# A nanobody against a bacterial carrier domain-containing protein

Let's begin with the starting design, a nanobody modelled against the helices and connecting loop of a bacterial carrier domain-containing protein.

Here is the target, which may be a single domain of that protein: MQLVTSRVVAEKLTSYLCHELEIAELVGWAENIMMDGDFEEDNYEILRDIVGRLGVADVKTFGITWEECERFLNQLGYSVKIQVCQN

And here is the nanobody: QVQLVESGGGVVQPGRSLRLSCAASGFTFSTFYMGWYRQAPGKQRELVARIRPDGGSTNYADSVKGRFTISRDNSKNTMYLQMNSLKPEDTAVYYCAAAGRTPSGHFESYWGQGTQVTVSS

Predicted starting complex, target first:
């Protein structure tokens, strides 16, 4: 089983935010590893908490918002910038 | 205090069936994902089956698809694993697991102590 790192989680969140990954795919990935994933030691608790939150994200009352994804990325050491361009 | 207590393990011949139960207490069972994991001697623990809080969606390891059925009864705080057509490679300690968000919003996961299943000719 591949090691779950901050980079791996950040890549999944970024793919979701960029519409390259659907919510069901993001949740399904997290569901497969949320209980017994092999998380890197340095960020173990934070990574486990984020993945666990994602794994329940499609429950009707616990859906995930853009703000939550941004917060998770910030916790992992990333920042999100939005650029709006005129067509 | 959270408890997950497995039962129903035993020694059976190949091709026979067993039904495992996991009795849960100390958390809101109906809002947690439940799962069965197993660990054979000298091997890492692996997922066998998982079921969503409402029972509407299940997921199985490829090695058990079509033979094992996970279910839950939220009124009894109990999860089940029906294991049909048992094979020697199913021999393992089977663990009940739970995961979900508590009312405080924190992610939590819990594990039982396991029940032995032995399939031998």
């Amino acid at each position: 089983m591949q090691l779950v790192t901050s980079r791996v989680v950040a890549e999944k969140l970024t793919s979701y935010l960029c519409h390259e990954l659907e919510i069901a795919e993001l949740v399904g990935w997290a569901e497969n590893i949320m209980m017994d994933g092999d998380f890197e030691e340095d960020n173990y608790e934070i990574l486990r908490d984020i993945v666990g939150r994602l794994g329940v994200a499609d429950v009707k009352t616990f859906g995930i918002t853009w703000e939550e994804c941004e917060r998770f990325l910030n916790q992992l050491g990333y920042s999100v910038k939005i650029q709006v361009c005129q067509n | 205090q959270v408890q997950l207590v497995e039962s129903g393990g035993g020694v059976v011949q190949p091709g026979r069936s067993l039904r495992l139960s996991c009795a849960a207490s100390g958390f809101t069972f109906s809002t947690f994902y439940m799962g069965w994991y197993r660990q054979a001697p000298g091997k890492q623990r692996e997922l066998v089956a998982r079921i969503r809080p409402d029972g509407g969606s299940t997921n199985y390891a490829d090695s058990v698809k079509g033979r094992f059925t996970i279910s839950r009864d939220n009124s009894k705080n109990t999860m089940y694993l029906q294991m049909n057509s048992l094979k020697p490679e199913d021999t393992a300690v089977y663990y009940c697991a739970a995961a979900g968000r508590t009312p405080s919003g924190h992610f939590e996961s819990y594990w039982g102590q396991g029940t032995q299943v032995t399939v031998s000719s």

Numbering runs sequentially along each chain and follows no antibody scheme. Every structure and outcome here is a computed best guess, and none has been measured.

The nanobody's Y33, in CDR1, lies against target E31, M34 and V56, hydrogen bonding to E31 and the backbone of G55. From CDR2, R50 and R52 form salt bridges with target E31 and also reach N32 and D58, respectively. Framework residues Y37 and W111, with A99 of CDR3, cover the target's loop at M35 and D36. Further along CDR3, R101 meets target R53 and V56, F107 rests on target M34 and G52, and S109 hydrogen bonds to target R48.

Each mutant is made from, and compared with, the best design so far, which we'll call the working design.

## 1. Position 35

Changing G to D at position 35, in CDR1, is predicted to be deleterious. The glycine just grazes target M35, and with aspartate the nanobody cannot be placed reliably. A charge may be unwelcome beside that nonpolar methionine.

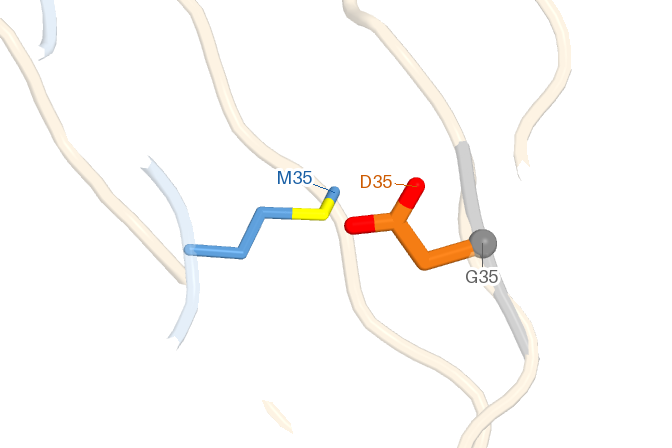
G to D at position 35, overlaid on the earlier pose near target M35, with the old residue gray, the new one orange and target residues blue. Dashes in these pictures mark polar contacts in a single prediction; a bond that most other predictions lack is treated as absent in the text.

## 2. Position 33

Y to R at position 33 is expected to hurt. Tyrosine offers both a ring against target M34 and V56 and a hydrogen bond to E31. Arginine gives no dependable complex, perhaps because a flexible, charged chain is a poor substitute for that ring.

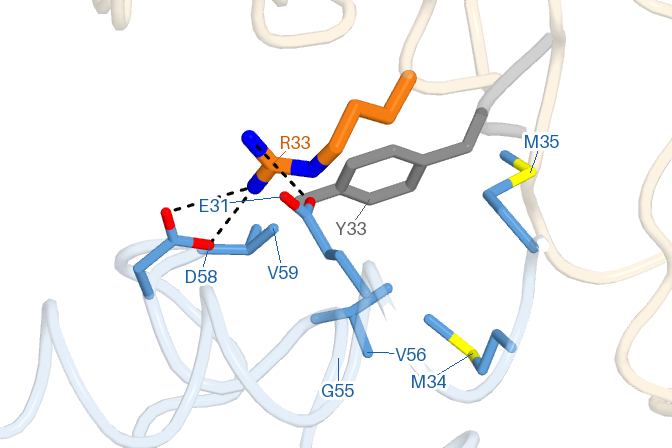
Y to R at position 33, with target E31, M34, G55 and V56.

## 3. Positions 107 and 109

Now we pair F to L at position 107 with S to I at position 109, and the predicted effect is deleterious. These CDR3 mutations remove the ring on target M34 and G52 and the hydroxyl that bonds to R48. The new arrangement is uncertain, and either loss could be responsible.

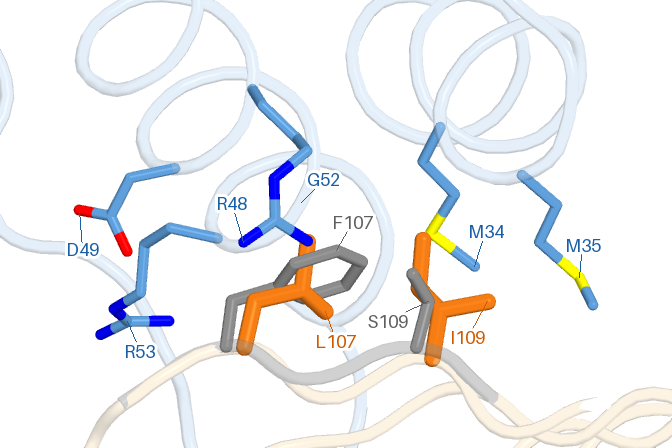
F to L at position 107 and S to I at position 109, with target M34, R48 and G52.

## 4. Positions 101 and 107

R to W at position 101, together with F to W at position 107, is predicted to be strongly beneficial. R101 holds a positive charge close to the target's R53, whereas the neutral W101 lies across target D49, G52 and R53. W107 keeps the contacts with target M34 and G52, reaches V56 and hydrogen bonds to the M34 backbone, which phenylalanine's ring cannot do. Its own backbone bonds to target R48 and D49.

Nearby, binder H106 gains a hydrogen bond to target D49, and binder E108 a salt bridge with target R48, although binder Y33 lets go of target E31 and G55. Less repulsion and fuller packing plausibly contribute, but we cannot divide the credit. Both mutations enter the working design.

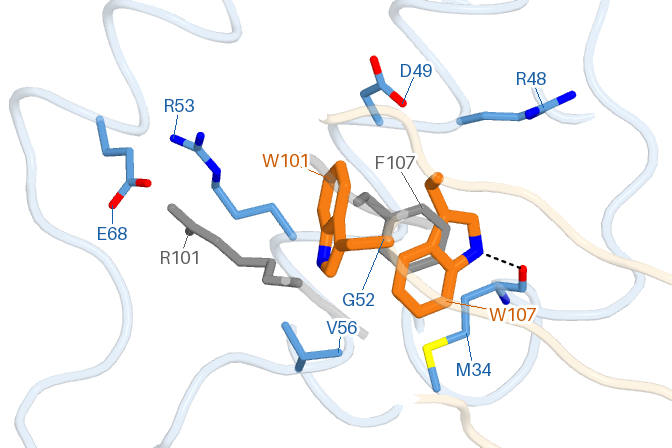
R to W at position 101 and F to W at position 107, with target M34, R48, D49, G52, R53 and V56.

## 5. Position 98

We expect A to V at position 98, in CDR3, to hurt badly. Both residues only brush target M35, and binder W107 even gains packing against target R48. The contacts don't explain this result.

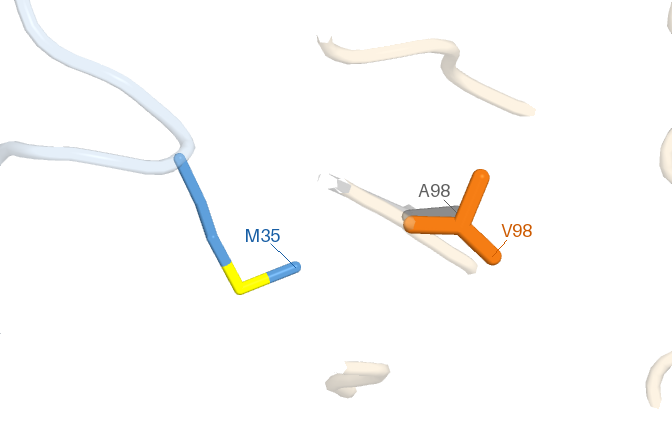
A to V at position 98, beside target M35.

## 6. Position 33

For Y to E at position 33, the prediction is strongly deleterious. The working design's tyrosine covers target M34 and V56, while the mutant has no convincing placement. Glutamate probably sacrifices that nonpolar contact and brings a like charge toward target E31.

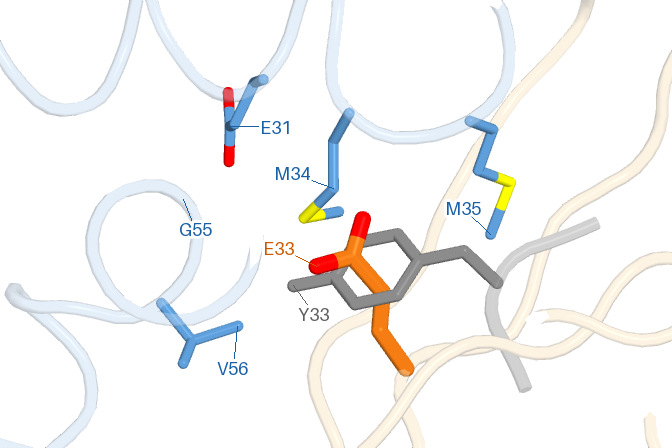
Y to E at position 33, with target E31, M34 and V56.

## 7. Positions 50 and 109

Combining R to N at position 50 with S to I at position 109 is expected to hurt considerably. R50 lies along target E31 and M35 and hydrogen bonds to N32, while S109 now merely skims target M35. No trustworthy complex emerges. Asparagine may be too short, though the isoleucine could also be at fault.

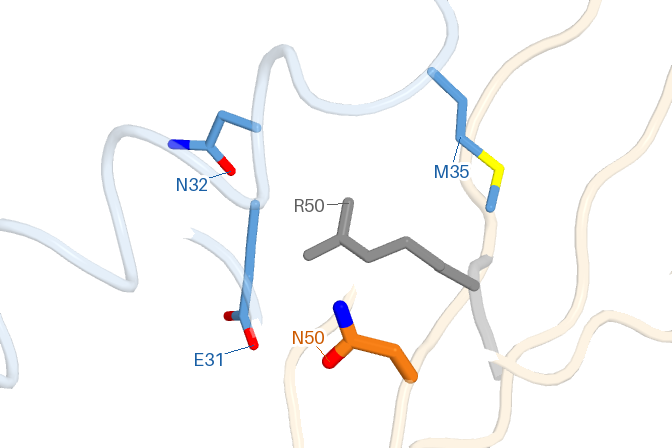
R to N at position 50, with target E31, N32 and M35.

## 8. Position 109

S to K at position 109, alone, is predicted to be highly deleterious. Serine hardly meets target M35, yet with lysine the binding arrangement becomes unclear. Perhaps this spot cannot accommodate a long, charged side chain.

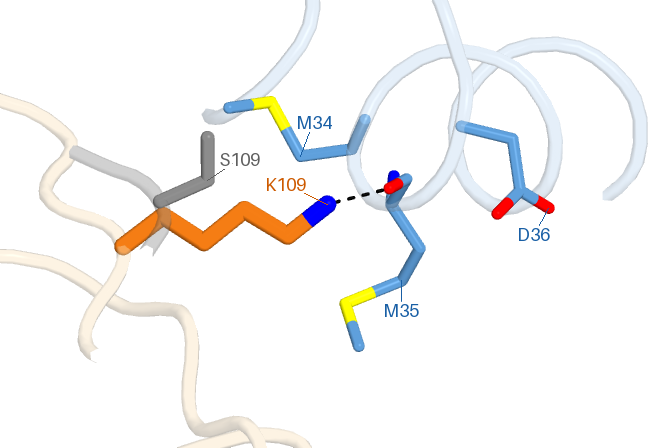
S to K at position 109, with target M34, M35 and D36.

## 9. Position 101

Next comes W to F at position 101, which is expected to help. Phenylalanine covers the same target residues, D49, G52 and R53, and binder W107 gains packing against target R48. The smaller ring may let CDR3 settle more comfortably, although mutant 5 shows that this added contact guarantees nothing. We carry F101 forward.

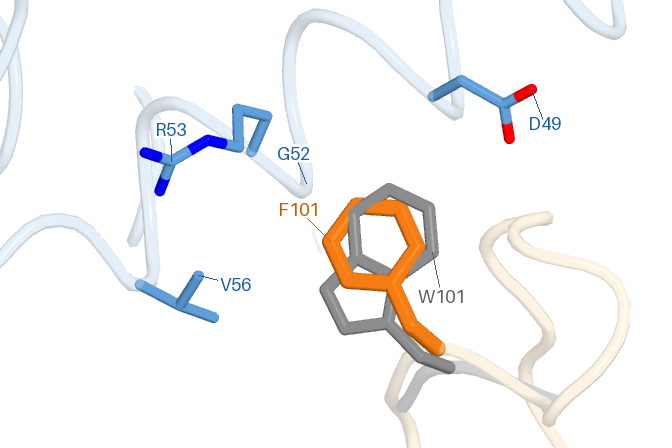
W to F at position 101, with target D49, G52, R53 and V56.

## 10. Positions 33 and 50

Together, Y to F at position 33 and R to S at position 50 are predicted to be very deleterious. In the current working design, Y33 hydrogen bonds to target E31. Phenylalanine stays against E31 and M34, but lacks that bond and trades target V56 for M35. Serine keeps none of arginine's steady contacts with target E31, N32 and M35. Either loss could matter.

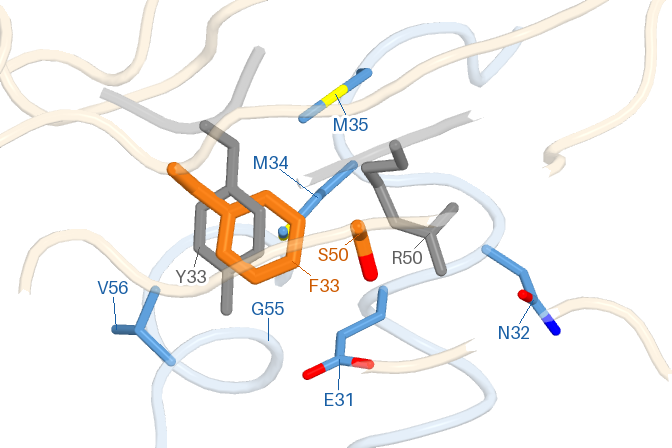
Y to F at position 33 and R to S at position 50, with target E31, N32, M34, M35 and V56.

## 11. Position 99

A to V at position 99 is expected to hurt a great deal. Alanine already sits against target M35, and with valine the model finds no clear fit. The likely reason is that a branched side chain crowds the methionine.

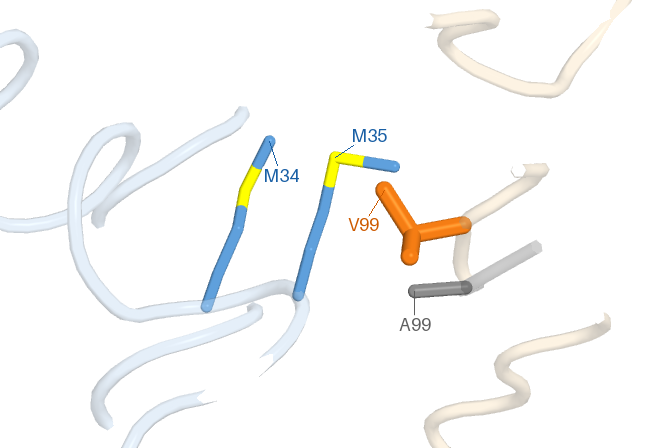
A to V at position 99, with target M34 and M35.

## 12. Positions 50 and 101

With R to Y at position 50 and F to S at position 101, we get a strongly deleterious prediction. Gone are the arginine spanning target E31, N32 and M35 and the ring over target D49, G52 and R53. The mutant's placement is unreliable, and we cannot separate the two effects.

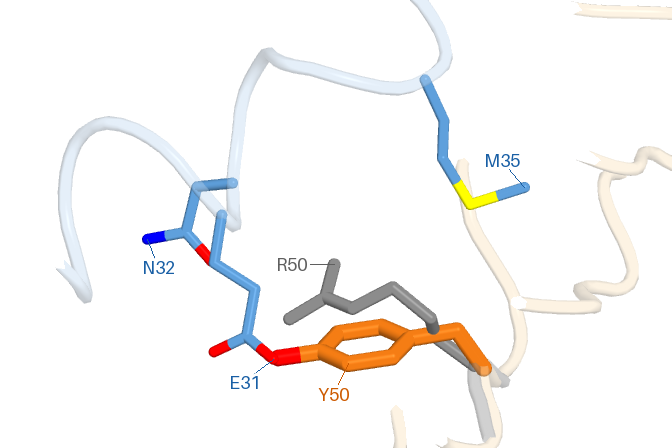
R to Y at position 50, overlaid on the earlier pose, with target E31, N32 and M35.

## 13. Positions 101 and 107

F to H at position 101 plus W to G at position 107 is expected to hurt severely. Histidine retains target G52 and R53 but loses D49. Glycine preserves the backbone hydrogen bonds to target R48 and D49, but has no side chain to pack.

Binder S109 picks up a bond to the target's M34 backbone, while binder Y33 comes away from target M34 and V56, and binder W111 from target D36. Backbone bonds apparently cannot make up for so much lost packing.

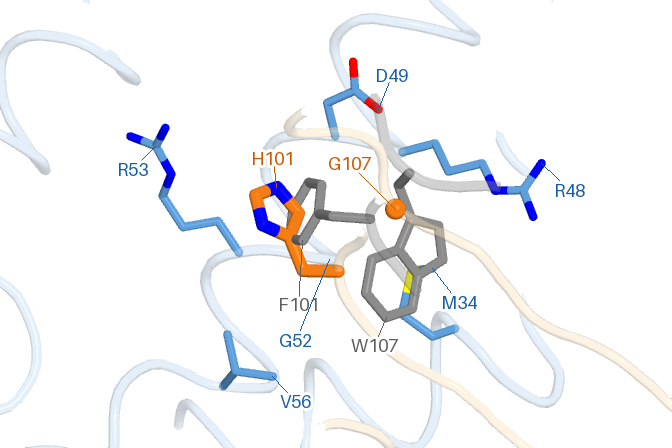
F to H at position 101 and W to G at position 107, with target M34, R48, D49, G52, R53 and V56.

## 14. Position 107

By itself, W to I at position 107 is predicted to be highly deleterious. Tryptophan spans target M34, R48, G52 and V56, whereas isoleucine leaves the complex poorly defined. Being hydrophobic seems insufficient here, since isoleucine has neither the broad ring nor an NH on its side chain for the M34 backbone.

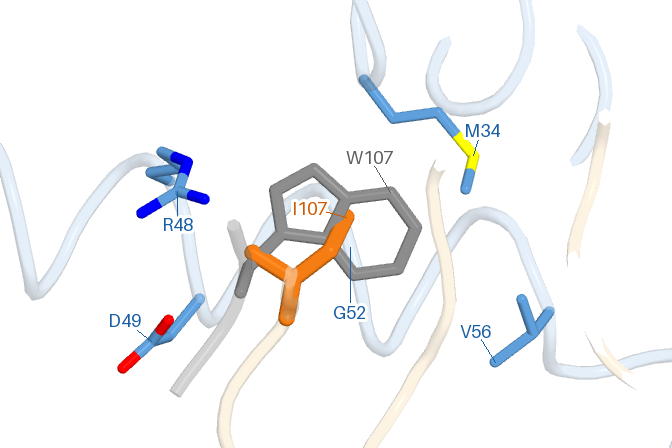
W to I at position 107, with target M34, R48, D49, G52 and V56.

## 15. Position 101

We expect F to R at position 101 to hurt greatly. The ring over target D49, G52 and R53 disappears, and no credible arrangement follows. Recall that arginine here sits near target R53 in the starting design, so charge repulsion is a reasonable explanation.

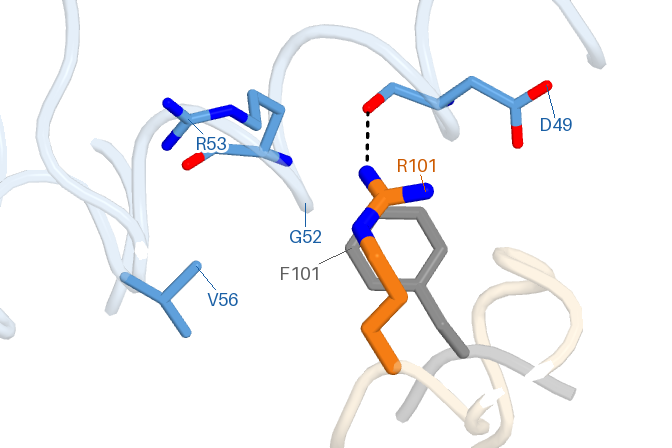
F to R at position 101, with target D49, G52, R53 and V56.

## 16. Positions 52 and 101

The prediction for R to H at position 52 with F to Y at position 101 is strongly deleterious. Histidine, shorter and mostly neutral, is unlikely to keep the salt bridge to target E31, while tyrosine adds a hydroxyl to the ring lying on target D49, G52 and R53. With the complex uncertain and neither mutation tested alone, the cause stays open.

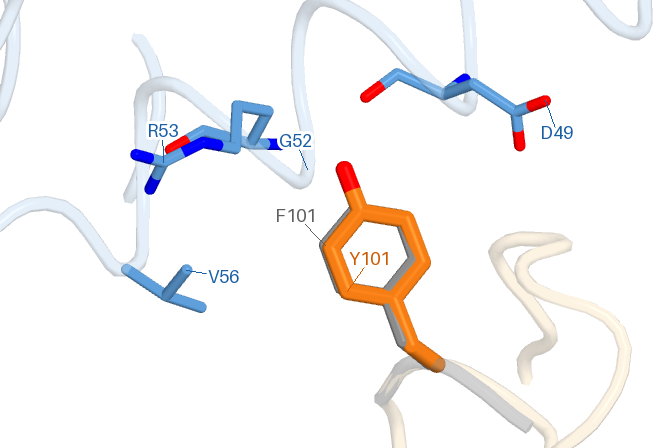
F to Y at position 101, overlaid on the earlier pose, with target D49, G52, R53 and V56.

## 17. Position 106

Trimming H to A at position 106 is expected to hurt. Histidine rests against target D49 and hydrogen bonds to it, whereas alanine scarcely reaches R48 and D49. Binder E108 also loses its salt bridge to target R48, suggesting that the histidine helps position this stretch of CDR3.

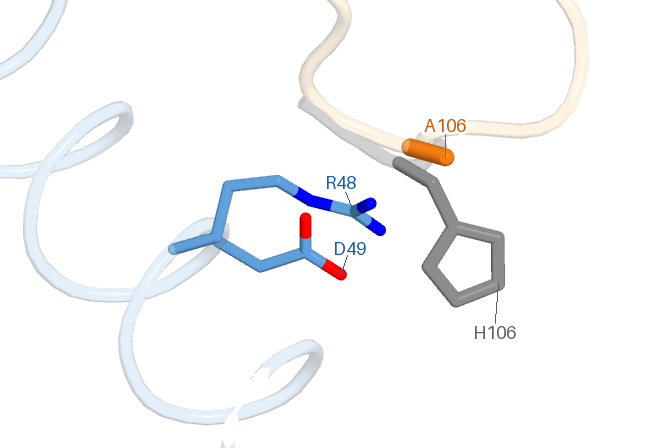
H to A at position 106, with target R48 and D49.

## 18. Positions 106 and 108

H to N at position 106, alongside E to W at position 108, is predicted to be very deleterious. Asparagine keeps a hydrogen bond to target D49 but loses the packing. Tryptophan gives up the salt bridge with target R48 and finds no lasting contact in return. That charge pair may well matter, though this mutant doesn't isolate it.

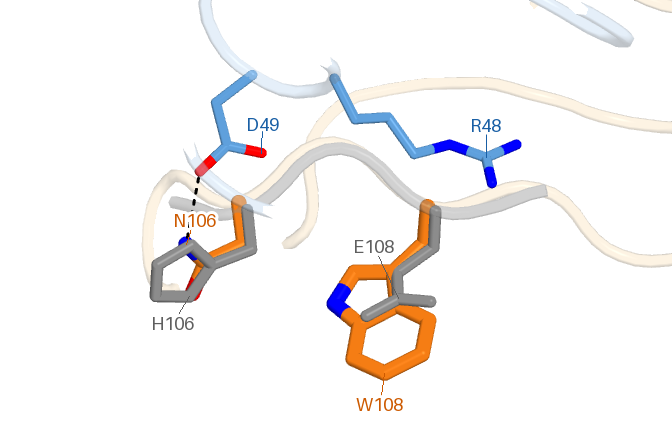
H to N at position 106 and E to W at position 108, with target R48 and D49.

## What this target wants

The best design overall is mutant 9, which is predicted to be far better than the start. It carries R to F at position 101 and F to W at position 107.

Here is its sequence: QVQLVESGGGVVQPGRSLRLSCAASGFTFSTFYMGWYRQAPGKQRELVARIRPDGGSTNYADSVKGRFTISRDNSKNTMYLQMNSLKPEDTAVYYCAAAGFTPSGHWESYWGQGTQVTVSS

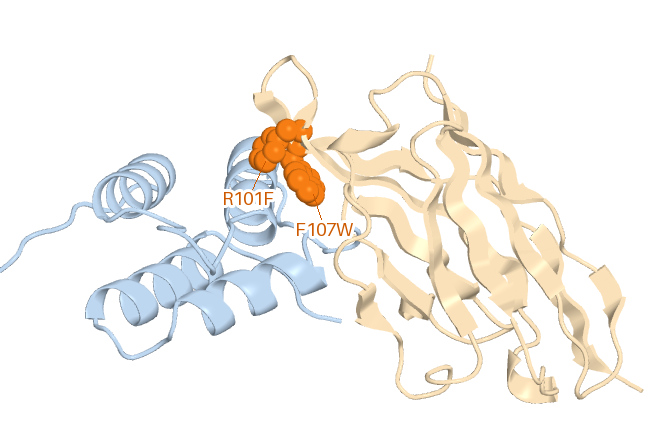
The whole final complex, with the target pale blue, the binder pale orange and side chains that differ from the start as orange spheres.

So what do we take away? The predictions favor aromatic side chains over the target helix around G52, where the absence of a side chain probably lets rings come close. Phenylalanine fares best of the residues tried at binder position 101, and tryptophan at 107 combines broad packing with a hydrogen bond to the target's M34 backbone.

Around these rings, they favor matched polar partners: binder H106 for target D49, binder E108 for target R48, and binder R50 and R52 for the target's E31 and N32 patch. Binder Y33 links target E31 to the nonpolar M34 and V56, while framework Y37 and W111 cover target D36.

Near target M35, the predictions favor keeping the binder's small G35, A98, A99 and S109. They argue against bulk or charge at those positions, against a charged residue at binder position 33 or an arginine facing target R53, and against giving up the large ring at binder position 107.